The target was large ribosomal subunit protein uL14, from a bacterium of the candidate phyla. Its site was a patch of beta strands and neighbouring loops that mixed nonpolar and charged side chains, and a 75-residue minibinder met it with two helices.

Target sequence: MVQPQSIVQIADNSGAKIGRVFKVLGSSKKRYASIGELVVFSVQKAEPRKAVKKKDVLYGLVVRQRAPFRRKDGTYIRFDENAVVVLDDAKKEPLAGRIFGPVPREIGEKGYQKIISLAPEVV

Starting binder: GDAEEQDRELFDILRTQRDKIRDIKARRREPRSIRRRELSRIRLSLITIRNIIDDSPARFTIRRIIRILLRRIDA

A model of the two together, with the target as the first chain:
């Protein structure tokens, strides 16, 4: 799970490479975002010659987290990084056309089937 | 503390967006479609900040700056 000030990796080819979480979206009392939840982040590092620039403020969907995530069957899954996929302003669709690395199936259950279809591996 | 540090980061982001707007508008020789796309990304960033700052101690000042910058984009 991630919180404000967390550093996240970008799991897509949007051009953003590293982000800093600025706010966790949801209810006003929400302090953390886990897999399948939304954040707003600022771009800390970006690829040159891409449309996304350093200090851009973007929506992100958490697709990987270091902390254990409890699945409905009672098992836990965890990753070696905190990662987000950049979303459009409607928060429905990925901004980029390619997703890097594994994406948990729960992303599809949350309504993000496009991300599942673009992922190289679904876990 | 942490709220003051977040506000400093927001002001740095806003200053960066102001400078980007100035630089893009000064580059009249680039294709208009490229300048519009770059300004559209900045507009999105400003709107996103505006949507999420309700709990910031400096929210009124930040809203004022965003309003000014959005007008400059549209000018």

All structures and outcomes here were computed, so each change in binding is a prediction rather than a measurement. Each trial edited the best design so far, called the parent, and only advantageous trials were carried forward.

## Trial 1: position 20

K to R at position 20, in the first helix, was predicted to be advantageous and was kept. Both residues formed a salt bridge with target D56, but arginine traded a hydrogen bond to the target's K54 backbone for packing against K53. Its broad, flat tip may have suited pairing and packing at once. Binder L44 lost contact with target D89.

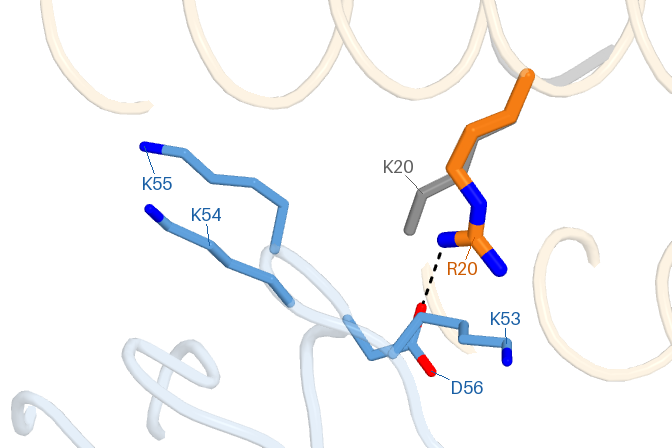
K to R at position 20, with the old side chain gray, the new one orange, and target K53, K54, K55 and D56 blue. Only one of the repeated predictions is pictured each time, with dashes for its possible hydrogen bonds; a bond that most other predictions lack is treated as absent in the text.

## Trial 2: positions 20 and 55

R to L at position 20, together with D to Y at position 55, was predicted to be damaging. Leucine made no lasting contact, giving up the bridge to target D56. Tyrosine, in a binder loop, replaced a bridge to target K23 with packing on F22 and K23. Losing both charge pairs may have outweighed a new one between binder R41 and target D56, but neither edit was isolated.

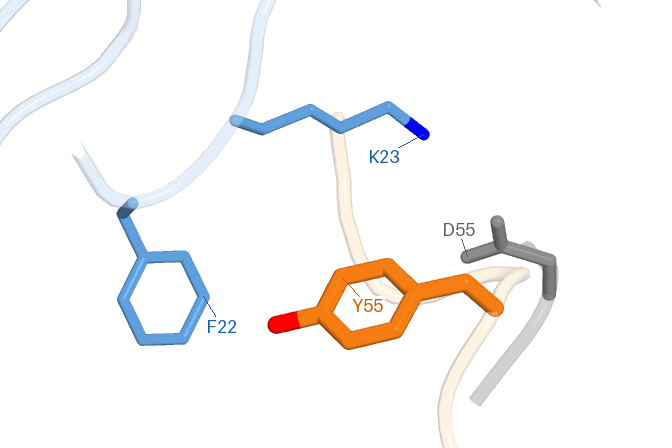
D to Y at position 55, beside target F22 and K23.

## Trial 3: position 6

Q to L at position 6 was predicted to be tolerated, and the parent stood. This first-helix residue still lay against target F22 and now also reached Q5, to no evident benefit.

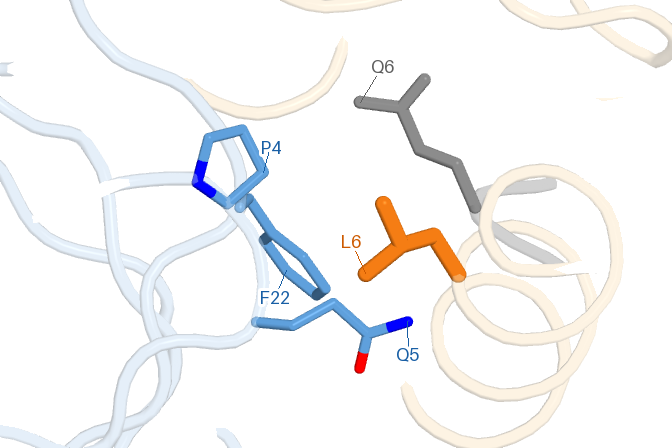
Q to L at position 6, with target P4, Q5 and F22.

## Trial 4: position 55

D to E at position 55 was neutral in the prediction and was not kept. The longer acid lost the salt bridge to target K23 and only grazed S28, suggesting that this bridge mattered little.

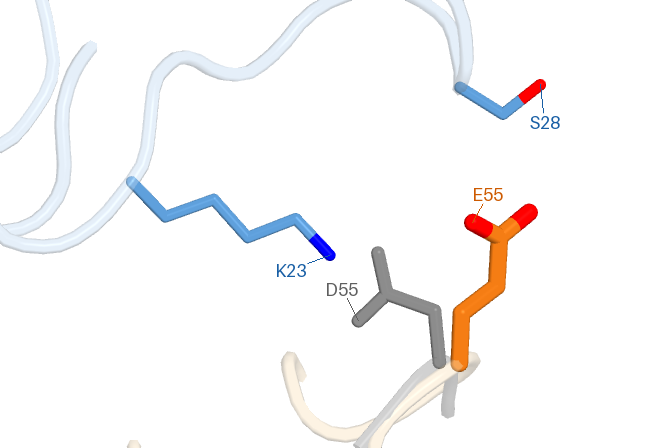
D to E at position 55, with target K23 and S28.

## Trial 5: position 41

R to Y at position 41, in the second helix, was predicted to be advantageous and entered the parent. Arginine had only brushed target A51, D56 and L95, whereas tyrosine settled against A51 and V52. These nonpolar loop residues probably suited a ring better than a charge. Binder R37 also gained contact with target A51, and binder L44 with target L58.

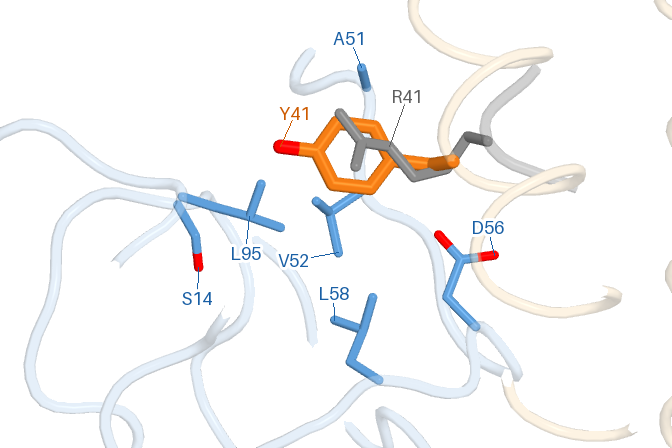
R to Y at position 41, near target A51, V52, D56 and L95.

## Trial 6: position 49

I to L at position 49 was predicted to be severely damaging. Isoleucine had rested on target V57, in a strand, while leucine scarcely reached it. The two are equal in size, so the placement of the branch probably mattered.

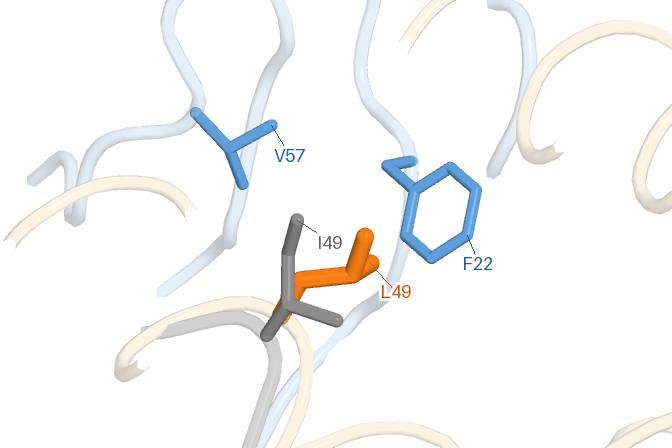
I to L at position 49, with target F22 and V57.

## Trial 7: positions 38 and 49

Combining E to Y at position 38 with I to F at position 49 was predicted to be highly damaging. Residue 38 moved from target K53 to A51, and phenylalanine maintained contact with target V57. However, binder S45 stopped packing against that valine, and binder T48 lost target V40. A bulky ring at 49 may have unsettled the helix, though the two edits' effects could not be separated.

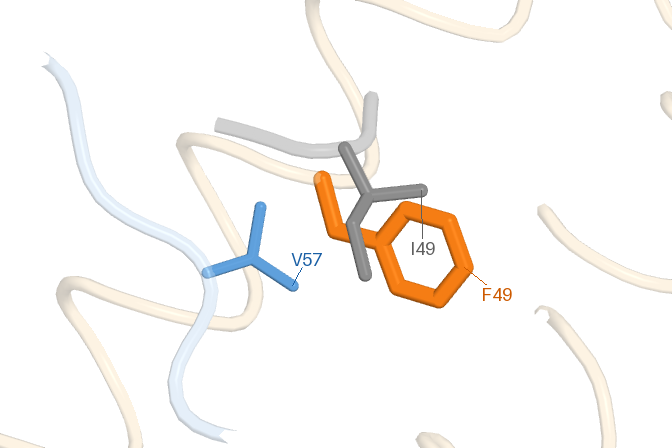
I to F at position 49, beside target V57.

## Trial 8: position 38

E to K at position 38 came out as damaging in the prediction. Glutamate had lain against target K53, but lysine found no stable partner, possibly because the like charges repelled.

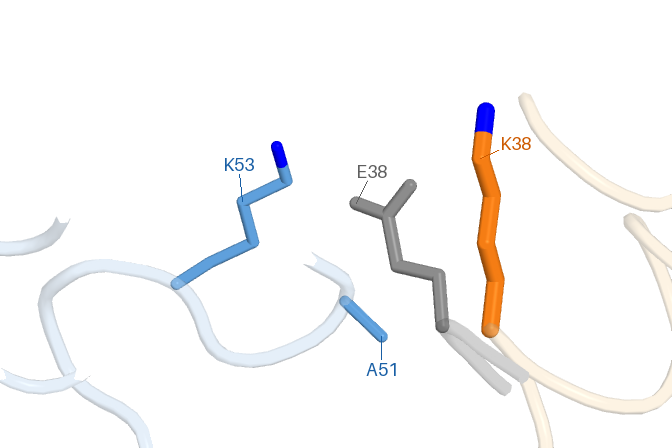
E to K at position 38, with target A51 and K53.

## Trial 9: position 45

S to V at position 45 was predicted to be very damaging. Valine preserved the packing against target D56 and V57 but lost serine's hydrogen bond to the V57 backbone. Covering a polar backbone group without offering it a partner was the likely cost.

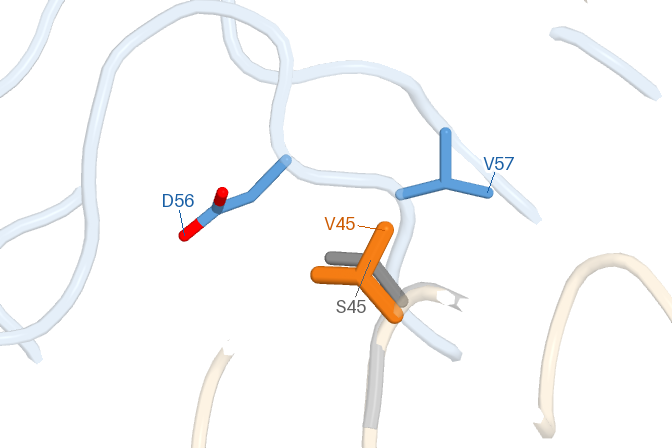
S to V at position 45, with target D56 and V57.

## Trial 10: positions 6 and 37

Q to Y at position 6 and R to V at position 37 were jointly predicted to be damaging. Tyrosine met target F22 as glutamine had, while the short valine kept little of arginine's contact with target A51. That lost reach may have contributed, but neither edit was tried alone.

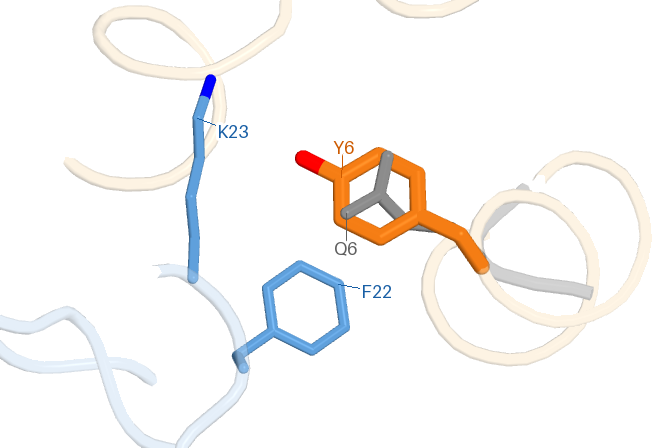
Q to Y at position 6, near target F22 and K23.

## Trial 11: position 45

S to T at position 45 was predicted to be advantageous and was carried forward. Threonine retained both the packing on target D56 and V57 and the hydrogen bond to the V57 backbone. Its extra methyl group may have tightened the fit or steadied the hydroxyl. Binder R20 also gained a hydrogen bond to the target's K54 backbone.

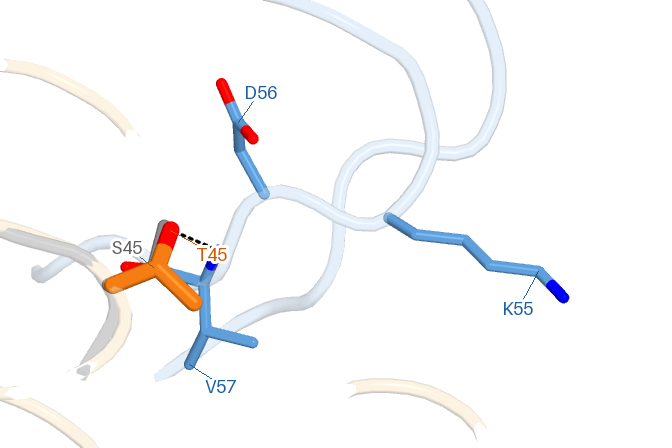
S to T at position 45, with target K55, D56 and V57.

## Trial 12: position 45

T to Y at position 45 was predicted to be severely damaging. The binder could no longer be placed reliably, leaving no new contacts to interpret. Tyrosine was presumably too large for threonine's spot against target D56 and V57.

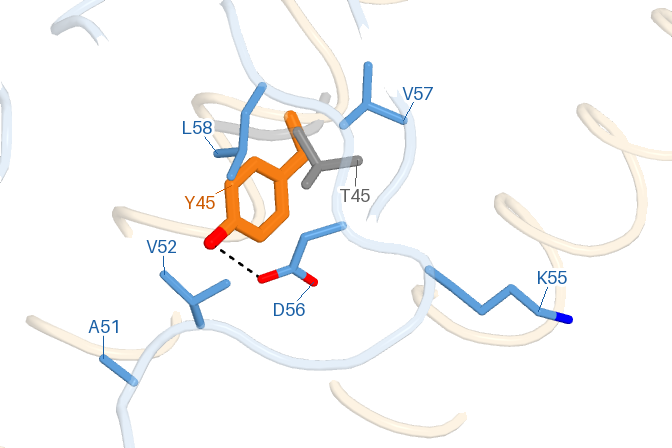
T to Y at position 45, with target residues including D56, V57 and L58.

## Trial 13: positions 41 and 47

Y to I at position 41, paired with I to R at position 47, was predicted to be advantageous, and both were kept. Isoleucine at 41 held on to target A51 and V52 but not L58. Arginine at 47 added a salt bridge to the existing contact with target D89. Binder L44 also reached target L95, and binder T45 hydrogen-bonded to target D56. The new charge pair plausibly helped, though the gain could not be assigned to either edit.

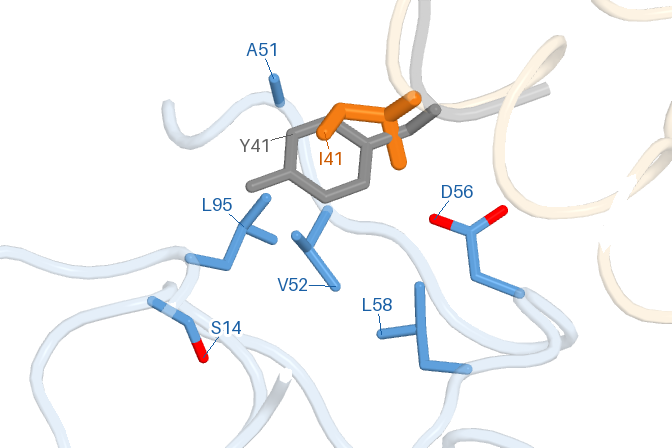
Y to I at position 41, near target A51, V52, L58 and L95.

## Trial 14: position 38

E to M at position 38 was predicted to be tolerated, leaving the parent unchanged. Both side chains touched target A51, so the negative charge seemed dispensable. Binder R47 lost its bridge to target D89 while binder R20 regained its bond to target K54, changes that may have offset each other.

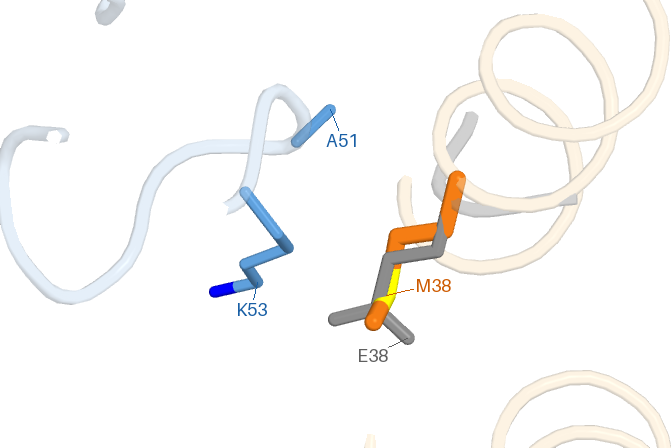
E to M at position 38, with target A51 and K53.

## Trial 15: position 41

For I to H at position 41, the predicted effect was damaging. Both residues met target A51 and V52, so their own contacts did not explain the result. The more polar histidine may have suited this patch less well, and contacts from binder L44 to target L95 and from binder T45 to target D56 were lost or reduced.

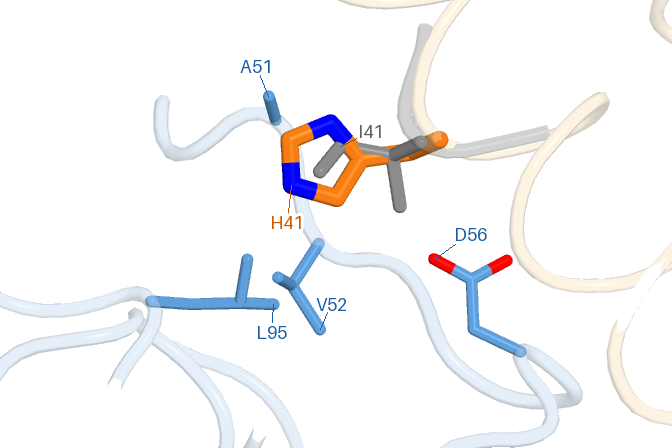
I to H at position 41, with target A51, V52, D56 and L95.

## Trial 16: position 45

T to I at position 45 was predicted to be highly damaging. Isoleucine still lay against target D56 and V57 but lost the hydrogen bonds to both, and binder T16 and Q17 let go of target K55. As with valine, the missing hydroxyl was the probable cause.

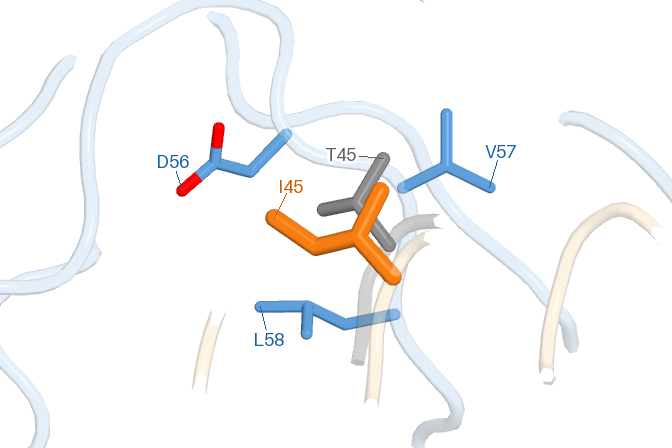
T to I at position 45, with target D56, V57 and L58.

## The final design and the target's preferences

The best design came from trial 13: GDAEEQDRELFDILRTQRDRIRDIKARRREPRSIRRRELSIIRLTLRTIRNIIDDSPARFTIRRIIRILLRRIDA

It differed from the start by K to R at position 20, R to I at position 41, S to T at position 45 and I to R at position 47. Its predicted binding was far better, and its interface was modelled with confidence.

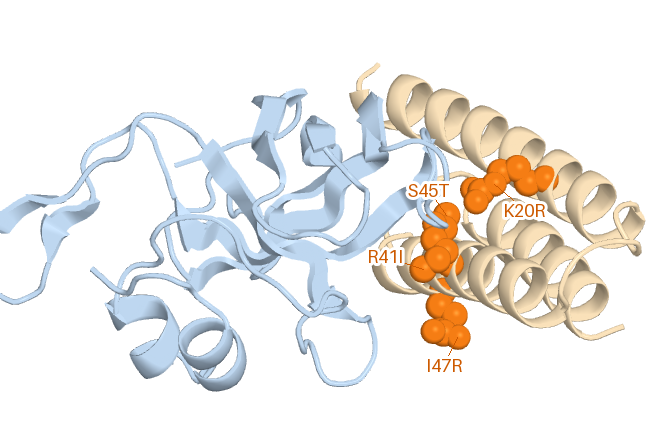
The final complex, with the target pale blue, the binder pale orange and the side chains that differ from the start as orange spheres.

The predictions favored a close fit around target V57, supplied by binder I13, T45, T48 and I49. Position 45 needed a small hydroxyl-bearing residue to bond to the strand's backbone, with threonine ahead of serine. Position 49 did best with isoleucine, and position 41 with a largely nonpolar side chain against target A51 and V52.

Around this core, the predictions favored arginine at 20 facing target D56 and, less certainly, arginine at 47 facing target D89. Binder L10 and I52 covered target F22, while binder E9 and D12 paired with target R20 and K55, though these four binder positions were never varied. Positions 6, 38 and 55 each allowed some change. The predictions argued against hydrophobic or bulky residues at 45, leucine and possibly phenylalanine at 49, histidine at 41, and lysine at 38.